# Antibody Fv designs against a Bacteroidota PemK/MazF family toxin

The target was a type II toxin-antitoxin system PemK/MazF family toxin from Bacteroidota.

Target sequence: MLIRPVVILAETSLDITTCFITTQVQWQESTDALLTPNIINGLKKPSLIRTSKIATLSKSLVKGVLGRLTVTEIANLDTKLKLLLQIS

Starting Fv, numbered sequentially along each chain: VH: QVQLVQSGGEVKKPGASVKVSCKASGYNSTINIISWVRQAPGQGLEWMGWINREADYSKYAQKVQGRVSMTIDTHTSTANMELRSLRSDDTAVYYCAKRSTSDLPWIPEDAMAVWGQGTTVTVSS VL: DVVMTQSPLSLPVTLGQPASISCRSSQSLVDDDGDTRLSWFQQRPGQSPRRLIYKASNRDSGVPDRFSGSGSGTDFTLKISRVEAEDVGVYYCMQGATDPLTFGGGTKVEIK

Predicted structure:
Amino acid sequence: MLIRPVVILAETSLDITTCFITTQVQWQESTDALLTPNIINGLKKPSLIRTSKIATLSKSLVKGVLGRLTVTEIANLDTKLKLLLQIS
Amino acid sequence: QVQLVQSGGEVKKPGASVKVSCKASGYNSTINIISWVRQAPGQGLEWMGWINREADYSKYAQKVQGRVSMTIDTHTSTANMELRSLRSDDTAVYYCAKRSTSDLPWIPEDAMAVWGQGTTVTVSS
Amino acid sequence: DVVMTQSPLSLPVTLGQPASISCRSSQSLVDDDGDTRLSWFQQRPGQSPRRLIYKASNRDSGVPDRFSGSGSGTDFTLKISRVEAEDVGVYYCMQGATDPLTFGGGTKVEIK
């Protein structure tokens, strides 16, 4: 089983709602949020937050933390989520 | 409809370089990701690489690594592939391909939906 | 590298009859997102390749419904329910799950 980075969108007492992160930037979709590696997000390669791949996971599956999103990265993610979900 | 129009065929000597251009035109002509594929005479398809302009990231097939460069100029909607230090086994038709025929978020996208017409490159001494 | 093995290499068919092309990969084509990155292409004589099927079973817009893709994991099939004269050409499968992207060797479909 591969360990995969995710972005946490929401948290409840036992679960997290997440989007998968992939390094396969050749498959970038219009709803993906592009992440460039930086010290804050902890990524090593250009990556995509795959907003179309939302999953709710048990908190017990979390293996660690790579970093966090910057304010600009969060704003871009919000834009892509609005596009995906068709909300204003 | 997006169309990919490639530059004309070329004849080159071994050791030379070739630059194949690929211009997107028509509806939905914005390009971000272009793949390059070649086909030697009478042979199958061989992937050469892809470029993602927004990510500023490219991946090349090992066989051409070090000899190939891929770029996208967004102002002209033109992708370019340059292959250097040409050899006789680089003789092929070179294709560019674009992933998406739609920018609608609910329509899934995948590789090489739209292809250019091909550019014949002949390397002979 | 992922090896894509197509069979048959040559497929003579009778007009109006079904045709079936097999493609096997040396490893699973399910990517990190859970998508199966298998595509089918048609190359008519003298033309550029044309995508028929993406993600194993999804038919592109404008592709006749006589074409269908199926399979999962490592074994995939392209079917033509009723072959027409315009279906002559070489068919390629391609995997996009793992770089380098790799194609099958091709299946030449001819009318007998």

All structures and outcomes here were model-based predictions, and none was tested experimentally.

## Mutant 1

The edits were heavy N52->G, D110->E and A111->L, and light D99->N. N52, in CDR-H2, had hydrogen-bonded to target Q28 and the V25 backbone. A111 had rested against target W27, while D110 and D99 grazed target W27 and Q26, respectively.

The mutant was predicted to bind far less strongly than the starting design, which remained the current lead. No reliable pose emerged. Losing the N52 hydrogen bonds or crowding target W27 might have been responsible.

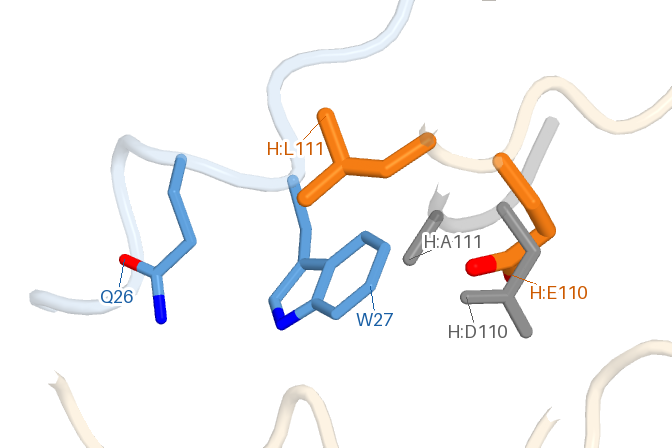
Heavy A111->L and D110->E near target Q26 and W27, with old side chains gray, new ones orange and target residues blue. Each close-up shows one of several predicted models, with close polar atoms joined by dashes; the description keeps to bonds found in a majority of the models.

## Mutant 2

Heavy D103->S, P105->K and D110->E accompanied light D32->E. D103 had no lasting contact, P105 lay against target L83, D110 grazed target W27, and the D32 backbone hydrogen-bonded to target R4.

Predicted affinity was about that of the current lead, which was retained. K105 still met target L83, and the longer E32 added hydrogen bonds to target T22 and T23 and packing against Q24. These contacts either mattered little or were offset.

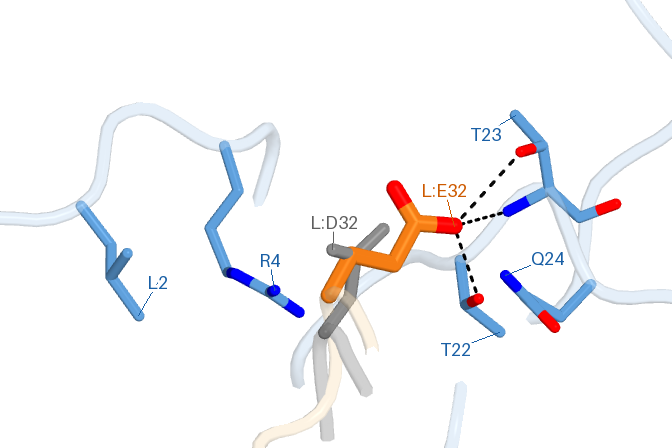
Light D32->E near target R4, T22, T23 and Q24.

## Mutant 3

Heavy Y57->E was paired with light D32->E. Y57, in CDR-H2, had packed against target V25 and P46, and D32, in CDR-L1, had its backbone bond to target R4.

The pair was expected to strengthen binding, and this mutant became the current lead. E57 preserved the packing, while E32 kept its bond, packed against target R4 and T22, and hydrogen-bonded to T22. In CDR-H3, P105 shifted from target L83 to L84. Glutamate's longer reach at light 32 may have helped, but neither edit was isolated.

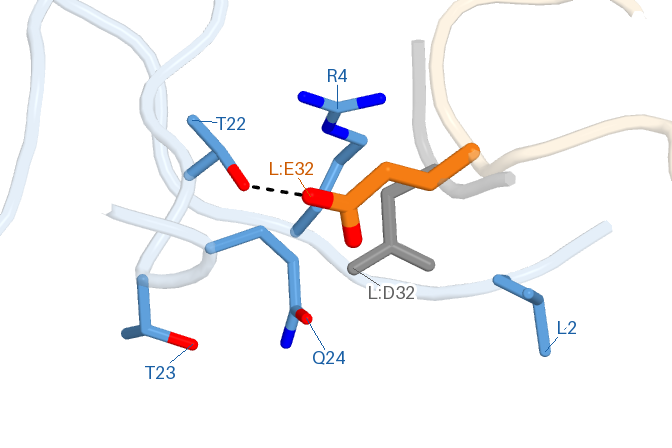
Light D32->E beside target R4, T22 and T23.

## Mutant 4

Heavy P105->Q replaced the CDR-H3 proline resting on target L84.

With this edit, modelled binding fell sharply and no dependable pose remained, so it was dropped. Proline may have braced the loop, but lysine had been tolerated there in mutant 2, leaving the size of the loss unexplained.

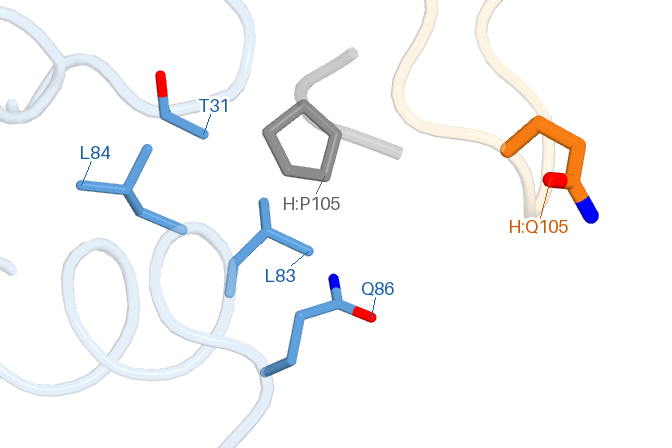
Heavy P105->Q overlaid on the unedited binder's pose, near target L83, L84 and Q86.

## Mutant 5

Heavy A55->V joined light D33->S, D35->A and D99->Q. A55 had touched target V25 and L34, and D99 had grazed target Q26. D33 had formed salt bridges with target R4 and R50, and D35 with target K53.

The predicted effect was much weaker binding, without a settled pose, and the edits were discarded. Removing two carboxylates facing a basic patch was a plausible cause, though valine may have contributed.

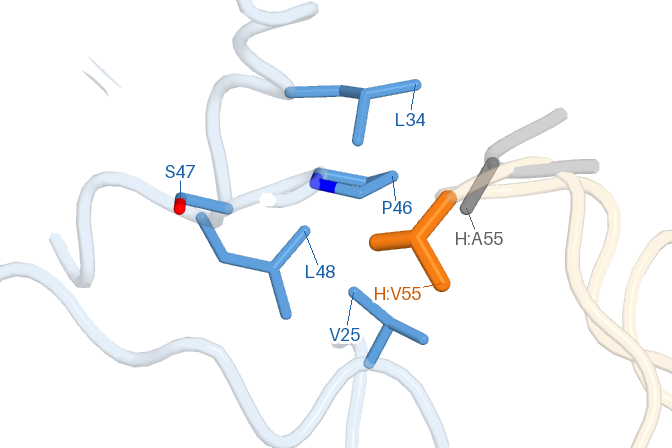
Heavy A55->V overlaid on the unedited binder's pose, near target V25, L34 and P46.

## Mutant 6

The edits were heavy I33->Y, N52->Q and S102->T, and light D31->K. I33 had packed against target Q28, N52 had bonded to target V25 and Q28, and the S102 backbone to target S30. D31 had no persistent contact.

This mutant appeared in the model to bind far less strongly than the current lead and was set aside. It could not be placed reliably. Two larger side chains may have crowded target Q28.

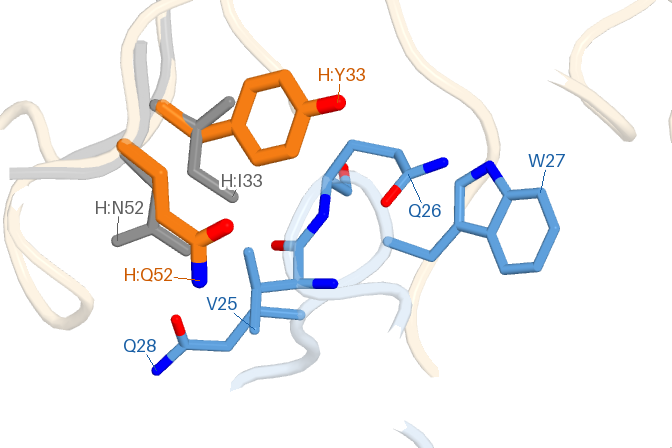
Heavy N52->Q and I33->Y overlaid on the unedited binder's pose, near target V25 to Q28.

## Mutant 7

Heavy M112->R changed a CDR-H3 residue with no stable target contact.

Computed affinity was higher, making this mutant the current lead. R112 made no lasting contact either, but heavy T101 now packed against target E29 and hydrogen-bonded to S30, while heavy P105 and E109 lost contacts. The benefit was probably indirect, through a repositioned loop.

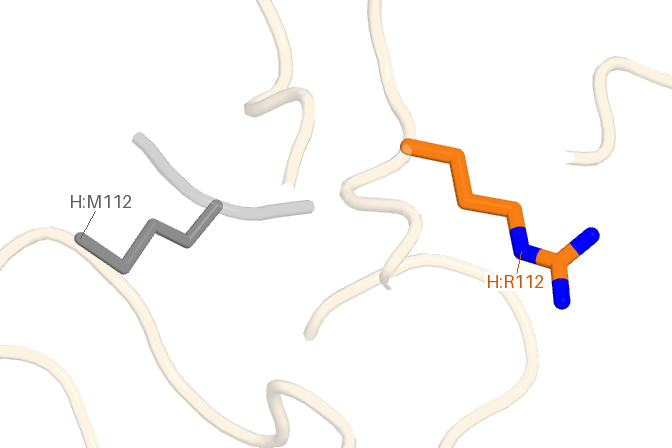
Heavy M112->R, with the unedited binder overlaid on the mutant's pose and no target residue close enough to draw.

## Mutant 8

Heavy R99->L and D110->L were combined with light T36->I and L101->Y. R99 had packed against target W27 and hydrogen-bonded to the backbone of Q26, W27 and Q28. L101, in CDR-L3, had only brushed target W27. D110 and T36 had no regular contacts.

These edits were expected to strengthen binding, and all were carried into the current lead. L99 gave up the arginine's bonds, but Y101 both packed against and hydrogen-bonded to target Q26 and W27. Heavy T101 and D103 formed bonds to target E29. Tyrosine's ring and hydroxyl plausibly suited this aromatic and polar site, although its contribution was not isolated.

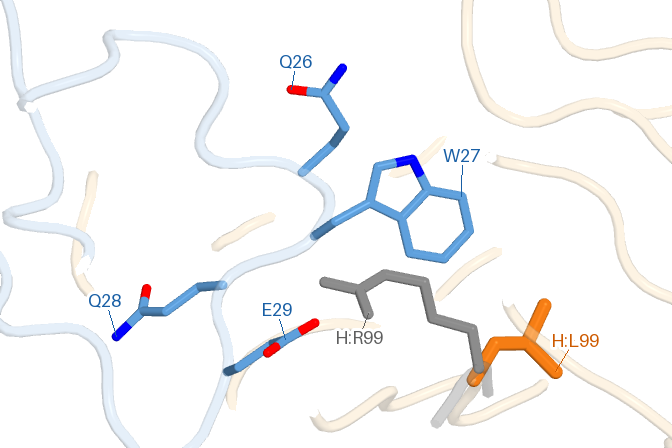
Heavy R99->L near target Q26, W27, Q28 and E29.

## Mutant 9

Heavy A55->V, now made alone, enlarged the residue touching target V25 and L34.

Modelled binding went down, and alanine was retained. Valine kept both contacts and added target P46, so lost packing was not the explanation. Its branched side chain may have fitted the space poorly.

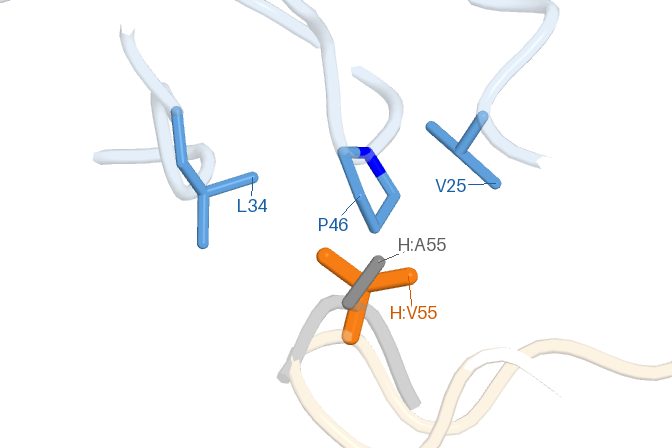
Heavy A55->V near target V25, L34 and P46.

## Mutant 10

Heavy E54->A, T101->I and I107->L accompanied light R37->N. E54 had hydrogen-bonded to target Q28 and packed against L34, and T101 had bonded to target E29. I107 had grazed target Q86, while R37 lay against target W27, near R50.

The expected effect was much weaker binding, and the current lead stood. A54 and I101 lost those hydrogen bonds, although I101 packed against target W27 and E29. Heavy D103 also lost salt bridges to target R50 and K53. The new packing probably could not replace these polar interactions.

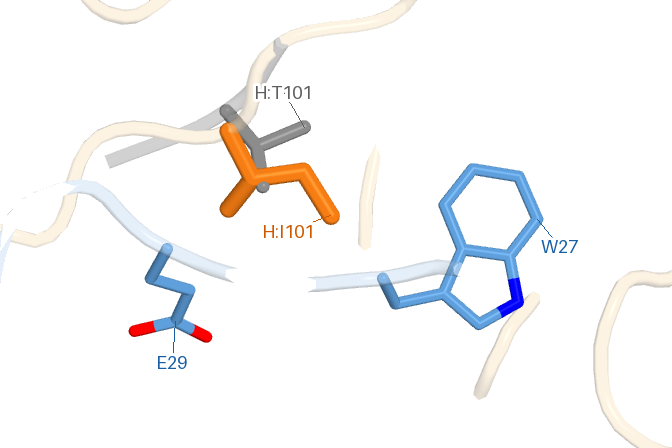
Heavy T101->I near target W27 and E29.

## Mutant 11

Heavy W106->Q replaced a CDR-H3 tryptophan that only skimmed target Q86.

The mutant was predicted to bind about as strongly as the current lead and was not adopted. Glutamine made the same marginal contact, suggesting that the large ring had contributed little.

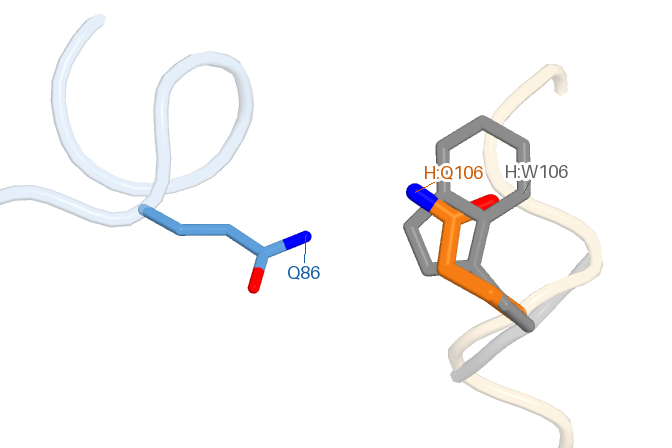
Heavy W106->Q beside target Q86.

## Mutant 12

Heavy N52->D altered the residue hydrogen-bonded to target Q28 and the V25 backbone.

Computed affinity was lower, so asparagine stayed. D52 lost both bonds, and heavy I33, W50 and E54 also lost contacts with these target residues. Aspartate matches asparagine's size but lacks its hydrogen-bond donor, which this site probably needed.

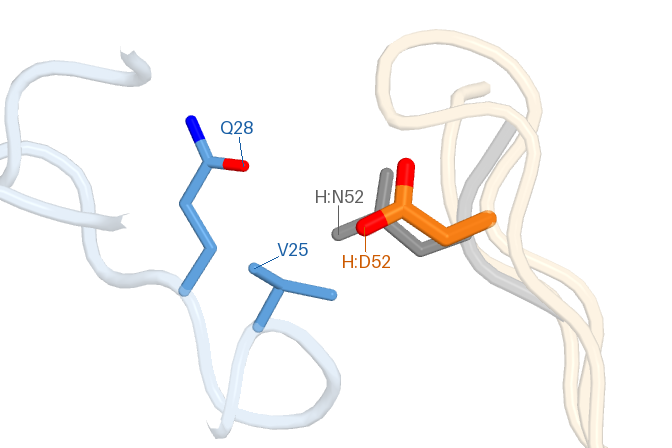
Heavy N52->D near target V25 and Q28.

## Mutant 13

Heavy L99->Y, S102->A and L110->S joined light G96->Y. The heavy residues had lightly touched target W27, E29 and S30, respectively, and the G96 backbone had bonded to target W27.

The combination was expected to weaken binding and was dropped. Y96 preserved the backbone bond, and heavy W106 and I107 gained contacts with target L83. However, heavy D103 lost bonds to target E29, R50 and S52, suggesting an unfavorable CDR-H3 shift.

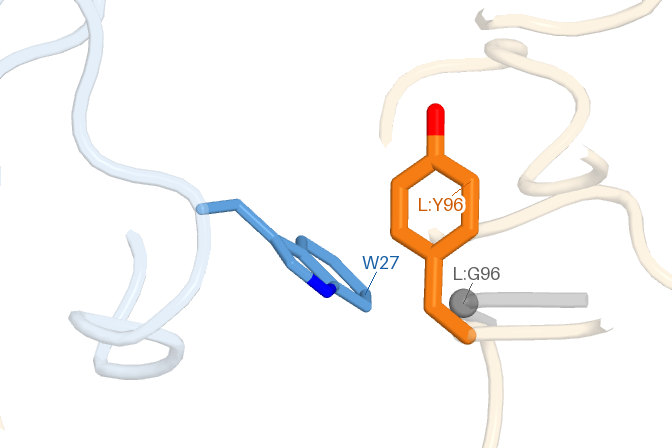
Light G96->Y beside target W27.

## Mutant 14

Heavy E57->F replaced the glutamate lying against target V25 and P46.

Predicted binding declined, and glutamate was kept. F57 touched only target V25, and heavy D103 lost its salt bridge to target R50. Together with the replacement of tyrosine in mutant 3, this suggested that a flexible polar side chain suited the position better than a ring.

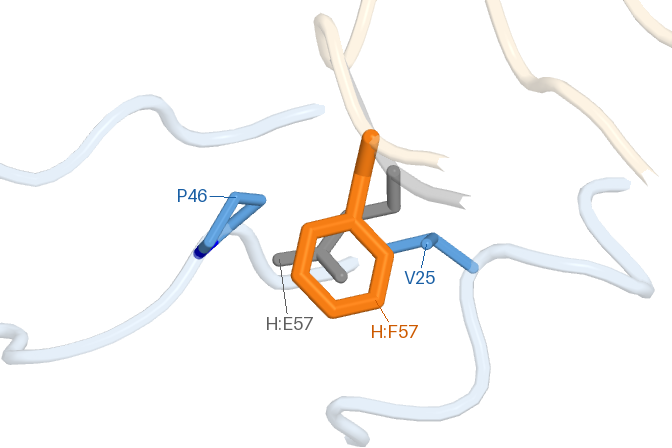
Heavy E57->F near target V25 and P46.

## Mutant 15

Heavy L99->R restored the original arginine, alongside heavy L104->W. L99 had brushed target W27, and L104 had packed against target L84.

The modelled effect was weaker binding, leaving the current lead unchanged. R99 regained its bonds to the backbone of target Q26 to Q28, and W104 reached target S52 as well as L84. Yet heavy T101 and D103 lost bonds to target E29, and D103 its bridge to R50. Either edit could have displaced the loop.

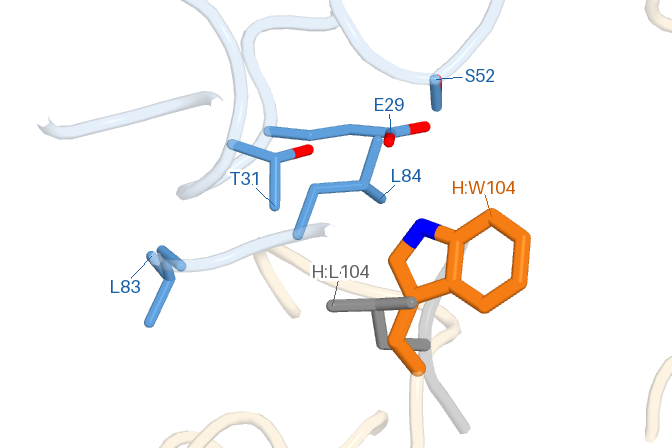
Heavy L104->W near target E29, S52, L83 and L84.

## Mutant 16

Heavy D103->Y replaced a CDR-H3 aspartate that bridged to target R50 and K53, hydrogen-bonded to S52, and bonded through its backbone to E29.

The mutant was predicted to bind less strongly than the current lead and was discarded. Tyrosine kept the backbone bond and packed against target S52 and L84, but lost the salt bridges and the S52 bond. The charge probably mattered in this loop arrangement; when serine was tolerated in mutant 2, D103 had not been engaging the target.

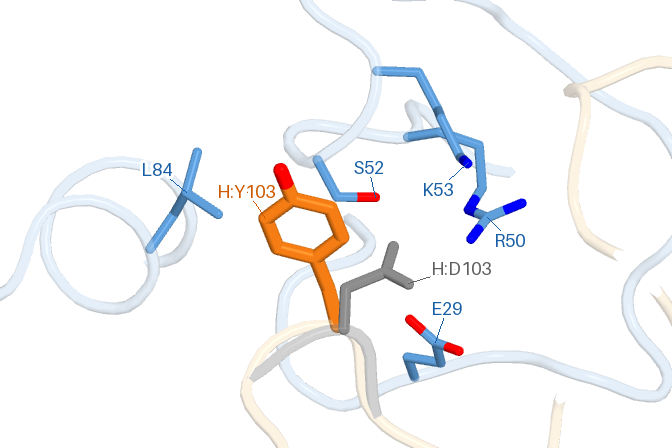
Heavy D103->Y near target E29, R50, S52, K53 and L84.

## Mutant 17

Light D33->P was paired with light Y101->E. D33 had bridged to target R4 and R50 and packed against K53. Y101 had packed against and hydrogen-bonded to target Q26 and W27.

Computed affinity was lower, and neither edit was kept. P33 lay against target T22 and K53 without salt bridges, and E101 retained only packing against target W27. Either loss could have accounted for the decline.

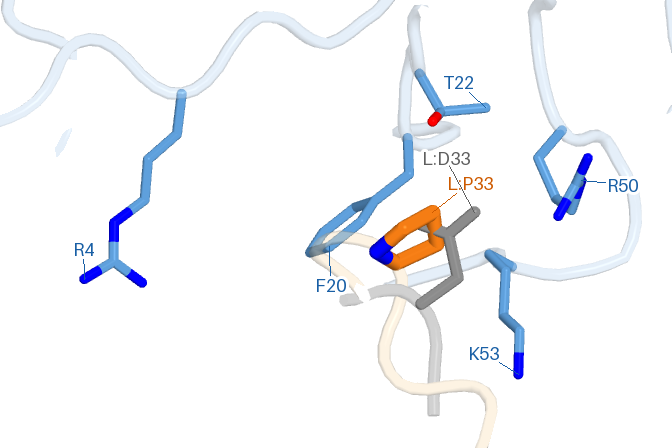
Light D33->P near target R4, T22, R50 and K53.

## Final design and what the predictions favored

Mutant 8 was the best design overall, with a confidently modelled interface and far stronger predicted binding than the start. It carried heavy Y57->E, R99->L, D110->L and M112->R, and light D32->E, T36->I and L101->Y.

Final sequence: VH: QVQLVQSGGEVKKPGASVKVSCKASGYNSTINIISWVRQAPGQGLEWMGWINREADESKYAQKVQGRVSMTIDTHTSTANMELRSLRSDDTAVYYCAKLSTSDLPWIPELARAVWGQGTTVTVSS VL: DVVMTQSPLSLPVTLGQPASISCRSSQSLVDEDGDIRLSWFQQRPGQSPRRLIYKASNRDSGVPDRFSGSGSGTDFTLKISRVEAEDVGVYYCMQGATDPYTFGGGTKVEIK

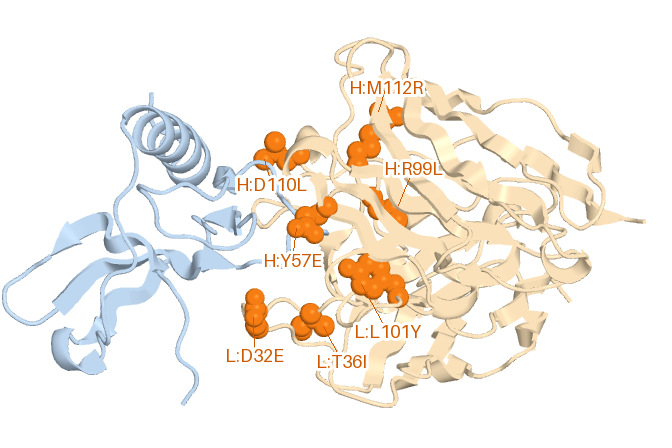
The final complex, with the target pale blue, the binder pale orange and side chains differing from the start as orange spheres.

Along target V25 to E29, the predictions favored close packing combined with hydrogen bonds. Heavy N52 supplied an amide, heavy E54 and T101 polar partners for target Q28 and E29, and light Y101 a ring and hydroxyl for target Q26 and W27. Beside target V25, they favored small alanine at heavy 55 and glutamate over phenylalanine at heavy 57.

For target R4, R50 and K53, they favored carboxylates at heavy 103 and light 33 and 35, with light E32 reaching target T22. Heavy L104 provided nonpolar packing against target L84, and heavy R112 seemed to help indirectly.

The predictions disfavored replacing heavy N52, enlarging heavy A55, trading salt bridges for packing, and placing glutamine at heavy 105. Several weaker mutants gained contacts around target L83 and Q86 while loosening the hold of heavy D103 on target R50, an exchange best avoided.